Client: The target is the small CPxCG-related zinc finger protein from Haloferacales.

Target sequence: MSETYLCSVCREPTERSYGVRYIVLTCPACGRHGRHVHASLVPLLDRVPESERSDDWEDRPLDERLLEALERGDISLGDTAV

Starting binder: GPPPRFLSVEFELSDDEEINVLARKDAIVRETKNTITLTQVVGGKKRTVVYDKINRTVIIYDGNGNVLAKLKDVISFEIKGPRPYQ

Backbone model:
């Protein structure tokens, strides 16, 4: 298995053999059933200007940060490997 | 105005696991007896998702027909949120 997915909330890694942007599963560490983000997407969040980052940015779920960045236009779906 | 929303395309691999693919609101969805096909252009690049109901596979293609992902034993396929053809 070669693809790493991060729990949006606690960042616990999960490995799978398929490469997509998101998988939905129950996190083995925190127990939340929700979107796990392909690890290659996390660096794209660096494109979000600091002026757009909330005070709690580092605590916000990864999938929420990515969706907001996509909707705002700071990143695009064309920028993703997957 | 508000930012654009994306569609969530989900296909189930087990009782506890799904694949989620975001699509633009203007993605084109076509359903036939045996397939569901979602096509979009993002950043000038065509992406096509094909669910084959008979073989129970999902294959994701680039604009040149190369396979980007292939998933087998797919239980279900669902588009959530605003549908691009409604």
């Amino acid at each position: 298995m070669s693809e790493t997915y991060l729990c949006s909330v606690c960042r616990e890694p999960t490995e799978r053999s398929y490469g997509v942007r998101y998988i939905v599963l129950t996190c083995p560490a925190c127990g939340r059933h929700g979107r796990h983000v392909h690890a290659s997407l996390v660096p794209l969040l660096d494109r979000v200007p600091e002026s757009e980052r909330s005070d709690d940015w580092e605590d916000r779920p990864l999938d929420e940060r990515l969706l907001e960045a996509l909707e705002r236009g700071d990143i695009s779906l064309g920028d993703t490997a997957v | 105005g508000p930012p654009p929303r994306f569609l969530s395309v989900e296909f189930e691999l087990s009782d506890d696991e799904e694949i989620n693919v975001l699509a633009r609101k203007d993605a084109i969805v076509r359903e036939t007896k045996n397939t569901i096909t979602l096509t979009q252009v993002v950043g000038g690049k065509k992406r096509t998702v094909v669910y084959d109901k008979i073989n129970r596979t999902v294959i994701i293609y680039d604009g040149n027909g190369n396979v980007l992902a292939k998933l087998k034993d797919v239980i279900s396929f669902e588009i959530k949120g605003p549908r691009p053809y409604q």

Consultant: Every structure and outcome we discuss is a computed prediction rather than a measurement.

Client: Would the Ile19Val mutant hurt the binder's grip on the target?

Consultant: No, predicted binding holds steady. The shorter valine still rests against the target's Tyr18 and Val20, which may be why it is tolerated. Elsewhere, binder Asn20 loses its hydrogen bond to target Arg35, and binder Val42 loses touch with target Gly78. The starting design remains the incumbent, the best so far.

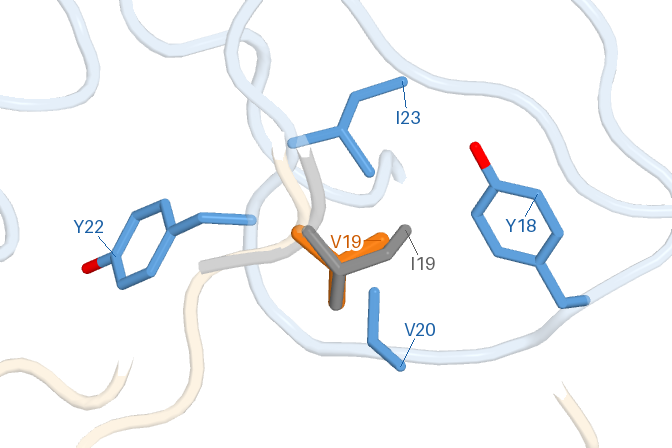
Ile19Val, with the old side chain in gray, the new one in orange, and target Tyr18, Val20, Tyr22 and Ile23 in blue. The close-ups each come from a single predicted structure, whose polar contacts are dashed; only those that persist from model to model count as bonds in the text.

Client: What happens to affinity when Asn20Ile and Val42His are introduced together?

Consultant: Predicted affinity rises. Position 20, on the binder's second strand, keeps its backbone hydrogen bond with target Tyr22, but trades a hydrogen bond to target Arg35 for packing against that arginine and Val24. Isoleucine plausibly suits their nonpolar surfaces. At position 42, contact shifts from target Leu77 and Gly78 to Ser76 and Leu77, while binder Lys45 now reaches Gly78. This mutant cannot tell us which replacement helps, and both enter the new incumbent.

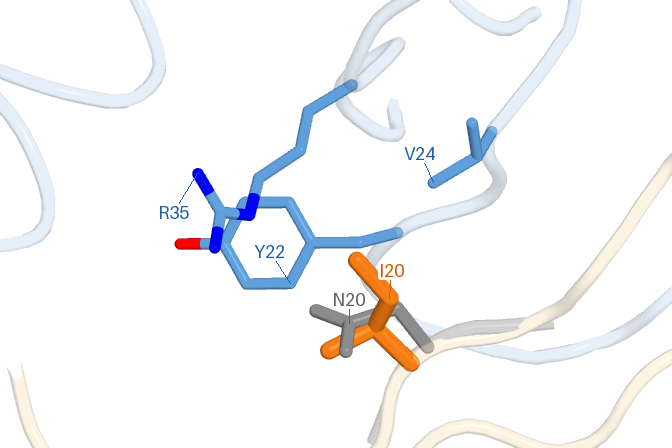
Asn20Ile beside target Tyr22, Val24 and Arg35.

Client: Say what Ile60Trp does to the interaction with the target.

Consultant: It is predicted to loosen it severely. Ile60, on the binder's sixth strand, only grazes target Val20, and with tryptophan the binder cannot be placed reliably. There may be no room for such a large ring system, either at the interface or within the binder's fold.

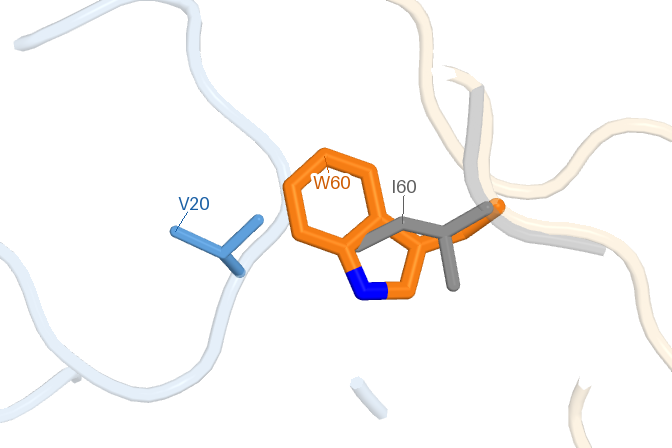
Ile60Trp laid onto the earlier design's pose, near target Val20.

Client: Does binding rise after Glu17Asn and Glu18Met?

Consultant: No, computed binding falls sharply, and no trustworthy complex emerges. In the incumbent, Glu17 forms a salt bridge with target Arg16 and a hydrogen bond to target Tyr18, while Glu18 lies against target Val24 and pairs with its backbone. Neutral asparagine cannot keep the salt bridge, a plausible cause, though the methionine may contribute too.

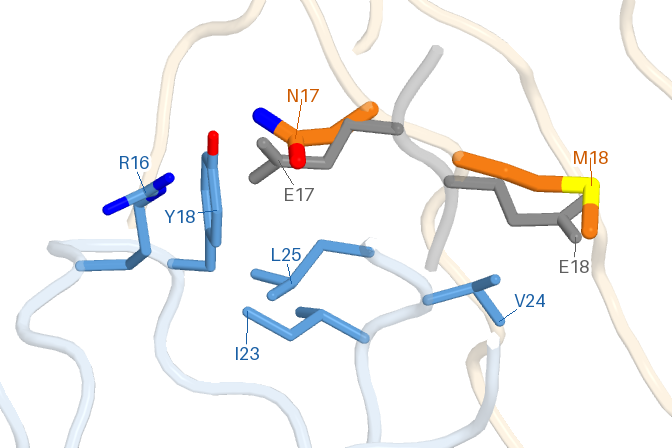
Glu17Asn and Glu18Met with target Arg16, Tyr18, Ile23, Val24 and Leu25.

Client: What's Lys45Glu likely to do to binding?

Consultant: Enhance it, according to the prediction. Lys45, on the binder's fifth strand, touches target Gly78 and hydrogen-bonds to its backbone, whereas glutamate makes no lasting contact. Elsewhere, binder Ile20 gains packing with target Tyr22, and binder Ile60 and Leu68 meet target Val82, although binder Glu17 loses its packing against target Arg16. The benefit may be indirect, with the charge reversal letting the target's tail settle differently. Glu45 is carried forward.

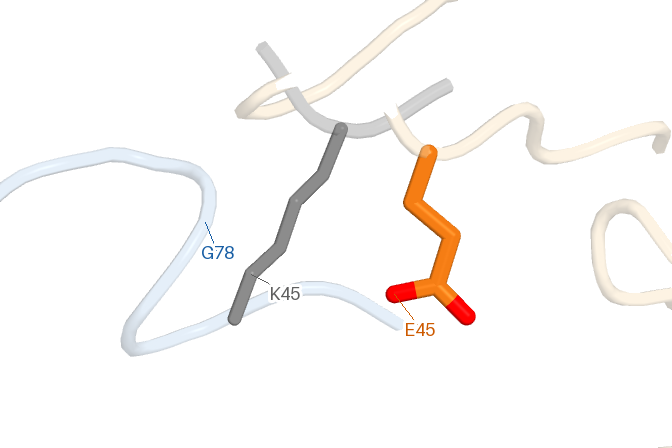
Lys45Glu near target Gly78.

Client: True or false: the mutant with Phe6Ser and Val21Thr binds less tightly than the incumbent.

Consultant: True, it is predicted to bind far less tightly. Phe6, on the binder's first strand, nestles against the target's helical residues Leu70, Glu71 and Leu77, while binder Val21 has no consistent partner. The mutant has no dependable binding arrangement. Small, polar serine probably cannot cover the surface that the ring does, but the two replacements cannot be judged separately.

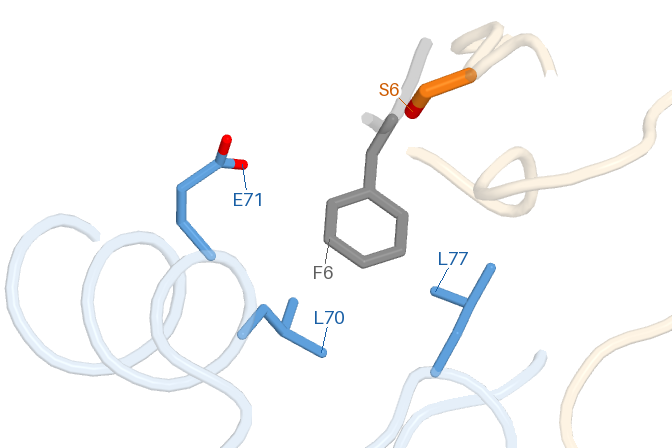
Phe6Ser laid onto the earlier design's pose, with target Leu70, Glu71 and Leu77.

Client: Would Tyr85Trp hurt the binder's grip?

Consultant: No, binding is expected to stay about level. In the loop at the binder's end, tyrosine contacts target Glu68 and Glu71, while tryptophan lies against target Arg35 and Leu67. One patch seems to serve about as well as the other, and the incumbent keeps Tyr85.

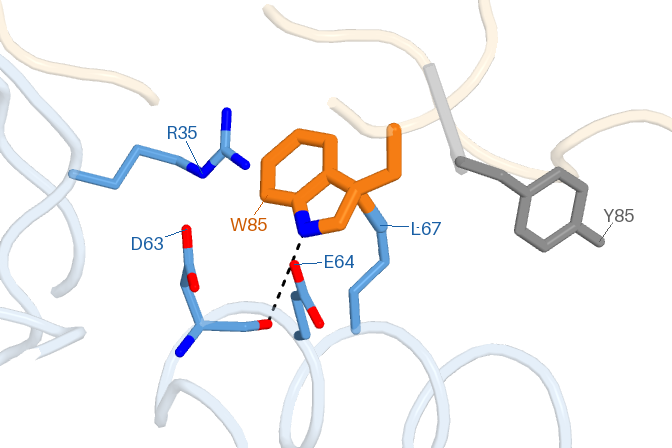
Tyr85Trp, with the old binder laid onto the new pose, near target Arg35, Asp63, Glu64 and Leu67.

Client: What happens to affinity when Asp16Ile is introduced?

Consultant: Modelled affinity falls steeply. Asp16, in the loop before the binder's second strand, hydrogen-bonds to target Thr26. Isoleucine's side chain cannot make that bond and finds no stable contact, and the binder adopts a different pose. This suggests that the aspartate helps position the binder.

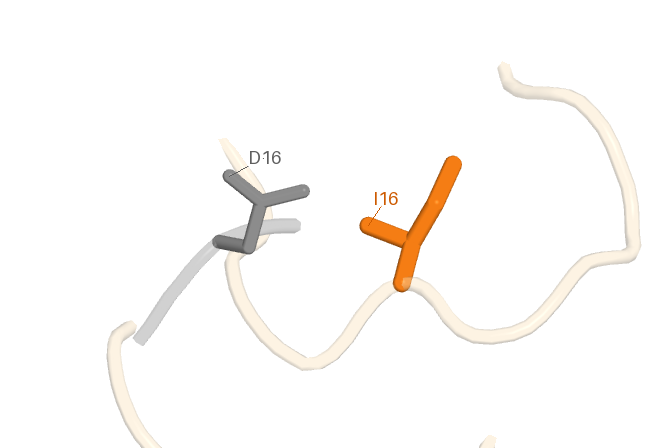
Asp16Ile, with the old binder laid onto the new pose and no target residue close enough to draw.

Client: Say what Asp16Tyr does to the interaction.

Consultant: It greatly loosens the predicted interaction. The aspartate that bonds to target Thr26 is gone again, and the binder's placement becomes uncertain. Since both a branched hydrocarbon and a hydroxyl-bearing ring fare badly, I infer that the site prefers a short, acidic hydrogen-bond acceptor. Asp16 stays.

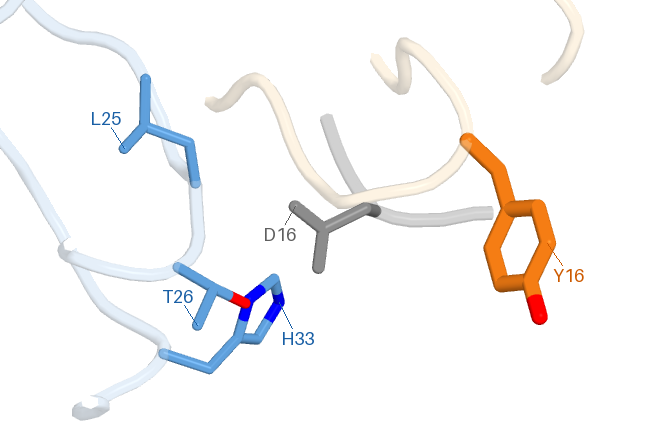
Asp16Tyr laid onto the earlier design's pose, with target Leu25, Thr26 and His33.

Client: Determine whether binding rises after Glu17Val.

Consultant: No, predicted binding drops a long way. Valine touches target Tyr18, but gives up glutamate's hydrogen bond to it, the salt bridge with target Arg16 and the contact with target Leu25. The pose shifts, and binder Ile20 loses its packing against target Tyr22 and Arg35. Replacing Glu17 alone is therefore enough for a large loss, probably because its polar contacts help align the strand.

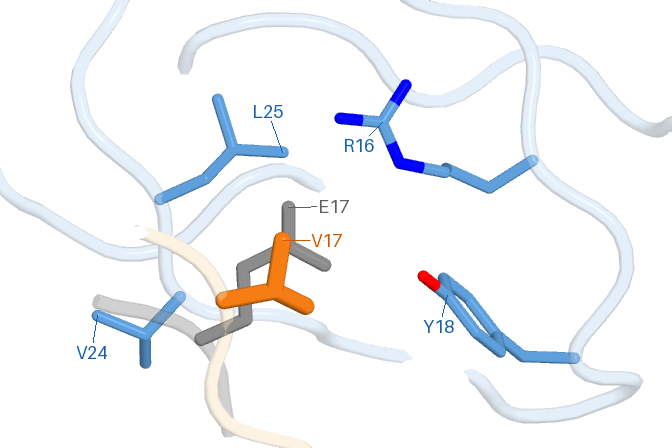
Glu17Val with target Arg16, Tyr18, Val24 and Leu25.

Client: What's Pro84Lys likely to do to binding?

Consultant: Likely nothing, as computed binding is about the same. Neither residue makes a persistent contact from this spot in the binder's terminal loop, which may explain the tolerance. Binder Leu68 parts from target Val82 at no evident cost. The incumbent stands.

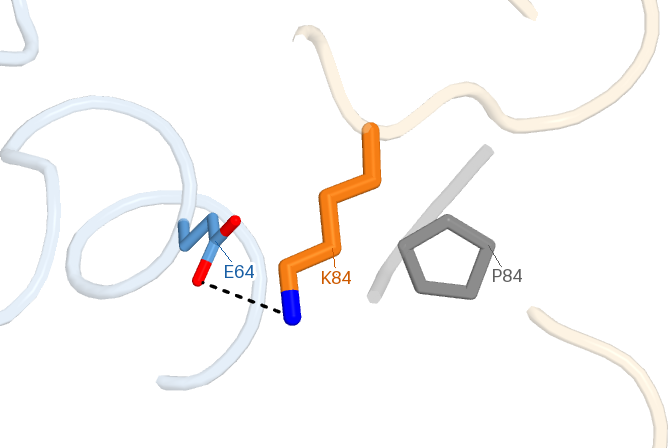
Pro84Lys, with the old binder laid onto the new pose, near target Glu64.

Client: True or false: the His42Val mutant binds less tightly than the incumbent.

Consultant: False, it is predicted to bind more tightly. On the binder's fourth strand, histidine touches target Leu77, while valine reaches both Leu77 and Ala81, nonpolar partners that plausibly suit it better. Binder Arg47 gains a hydrogen bond to the backbone of target Val82, and binder Phe6 and Ala69 pick up target Leu67 and Gly19, respectively. The new incumbent thus returns to the starting valine. That suggests Ile20 drives the earlier paired gain, although position 45 has changed in between.

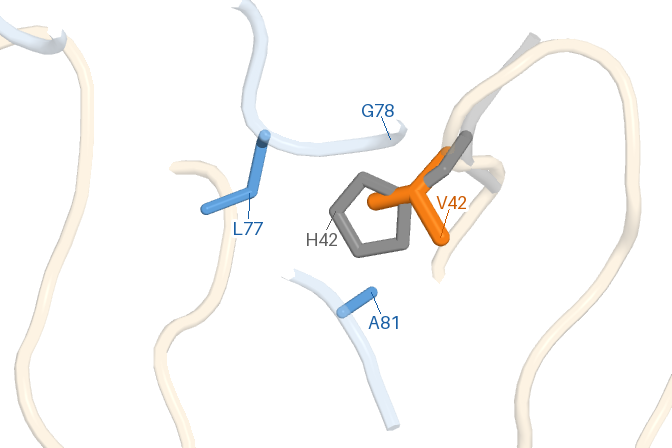
His42Val with target Leu77, Gly78 and Ala81.

Client: Would Leu71Phe hurt the binder's grip?

Consultant: No, it improves the modelled grip. Leucine, on the binder's seventh strand, meets target Tyr18, whereas phenylalanine spans Tyr18 and Val20. The broader ring probably covers this hydrophobic patch more fully. Binder Val21 and Leu22 also gain packing against target Val20 and Arg21, respectively, and binder Arg47 bonds to the backbone of target Ala81. Binder Phe6, Leu13 and Glu17 lose their respective contacts with target Leu67, Tyr18 and Leu25. Phe71 joins the incumbent.

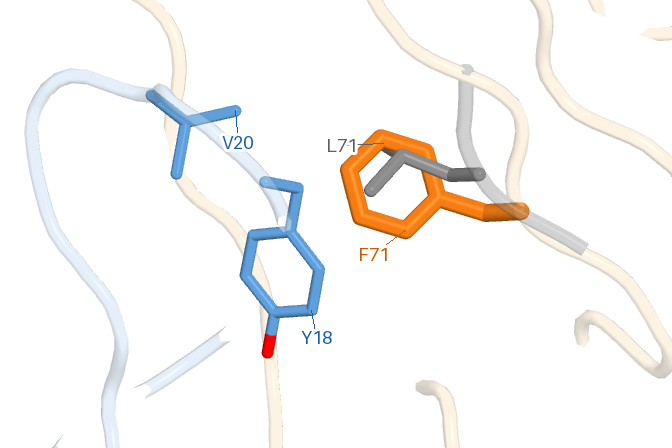
Leu71Phe beside target Tyr18 and Val20.

Client: What happens to affinity when Glu18Tyr is introduced into the binder?

Consultant: Predicted affinity holds steady. The tyrosine keeps the backbone hydrogen bond and packing with target Val24, and adds contact with target His33. Nearby contacts reshuffle: binder Asp16 now bonds to His33 through its own backbone, and binder Leu13 and Glu17 recover the packing just lost, while Val21 and Leu22 give up what they gained. Backbone pairing needs no particular side chain, which may explain the tolerance. The incumbent keeps Glu18.

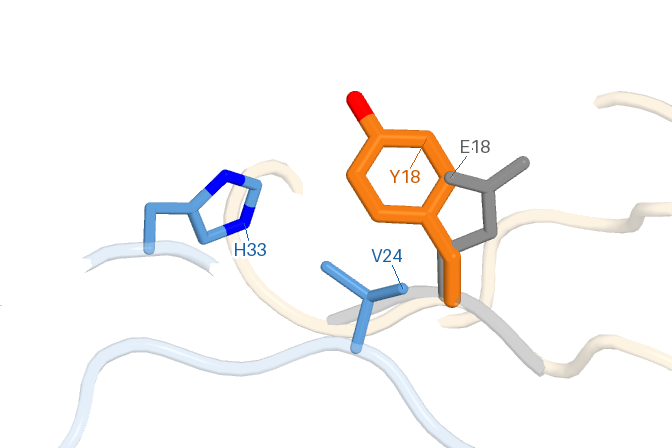
The binder's Glu18Tyr with target Val24 and His33.

Client: Say what Glu17Tyr does to the interaction.

Consultant: It is expected to loosen it drastically. Tyrosine lies against target Arg16, Tyr18 and Leu25 and even hydrogen-bonds to Arg16, but the salt bridge and the hydrogen bond to target Tyr18 disappear. Neighboring binder Asp16 also loses its hydrogen bonds to target Thr26 and His33. Added packing apparently cannot replace this polar network, which fits the poor showing of the valine and asparagine mutants too.

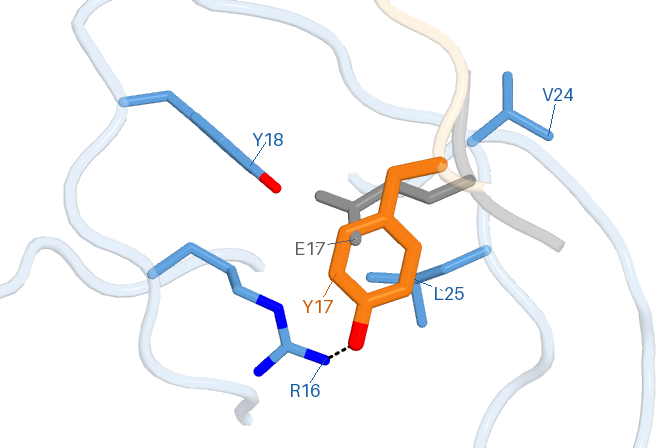
Glu17Tyr with target Arg16, Tyr18, Val24 and Leu25.

Client: Determine whether binding rises after Leu22Pro and Ala69Arg.

Consultant: No, predicted binding falls. Proline, on the binder's second strand, keeps leucine's contacts with target Arg21 and Tyr22 but misses Leu77. On the seventh strand, alanine only brushes target Tyr18, while arginine hydrogen-bonds to the backbones of target Tyr18 and Gly19 and rests against the latter. Binder Arg47 loses its bond to target Ala81. Proline's shorter reach and poor fit in strands may outweigh the new bonds, but neither replacement appears alone, and neither is kept.

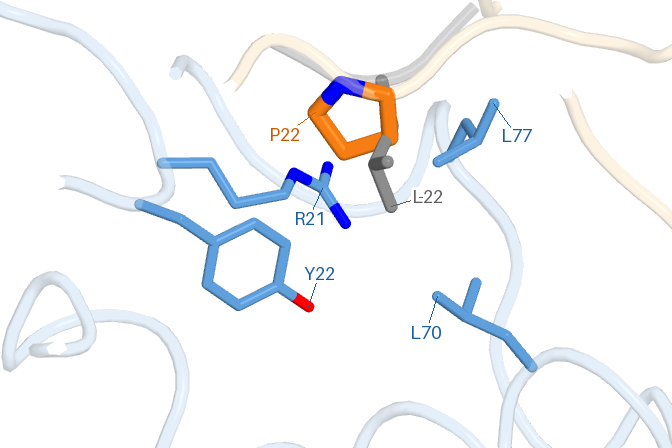
Leu22Pro with target Arg21, Tyr22, Leu70 and Leu77.

Client: Which design ranks best overall?

Consultant: The incumbent carrying Asn20Ile, Lys45Glu and Leu71Phe. Its predicted binding is far better than the starting design's, and its interface is modelled with confidence.

Final sequence: GPPPRFLSVEFELSDDEEIIVLARKDAIVRETKNTITLTQVVGGEKRTVVYDKINRTVIIYDGNGNVLAKFKDVISFEIKGPRPYQ

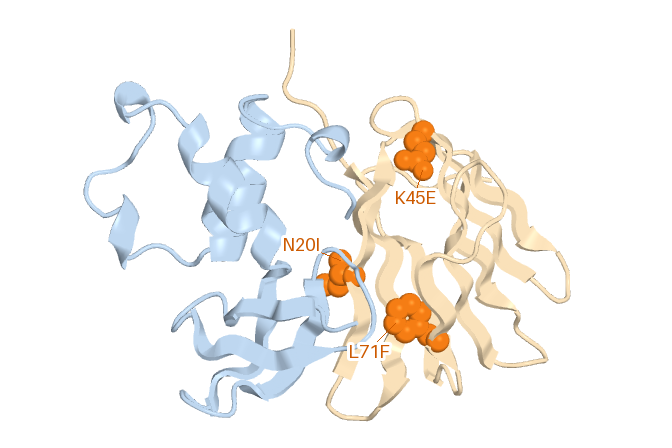
The whole final complex, with the target in pale blue, the binder in pale orange and the side chains that differ from the start as orange spheres.

Client: What does this target want from a binder?

Consultant: The predictions favor a strand whose positions 18 and 20 pair with the backbones of target Val24 and Tyr22, anchored at one end by acidic residues. Binder Asp16 hydrogen-bonds to target Thr26 and His33, and binder Glu17 engages target Arg16 and Tyr18.

Beyond that anchor, they favor hydrophobic side chains: isoleucine at 20 against target Tyr22, Val24 and Arg35, phenylalanine at 71 and isoleucine or valine at 19 over target Tyr18 and Val20, and valine rather than histidine at 42 against target Leu77. Binder Phe6 and Leu22 also meet that leucine and look worth keeping, though the evidence comes from paired replacements. Glutamate is preferred to lysine at 45 despite lacking a steady contact, while binder positions 18, 84 and 85 tolerate the alternatives tried.

They argue against replacing the binder's Asp16 or Glu17 with hydrophobic or aromatic residues, against tryptophan at 60 and, less certainly, against serine at 6 or proline at 22.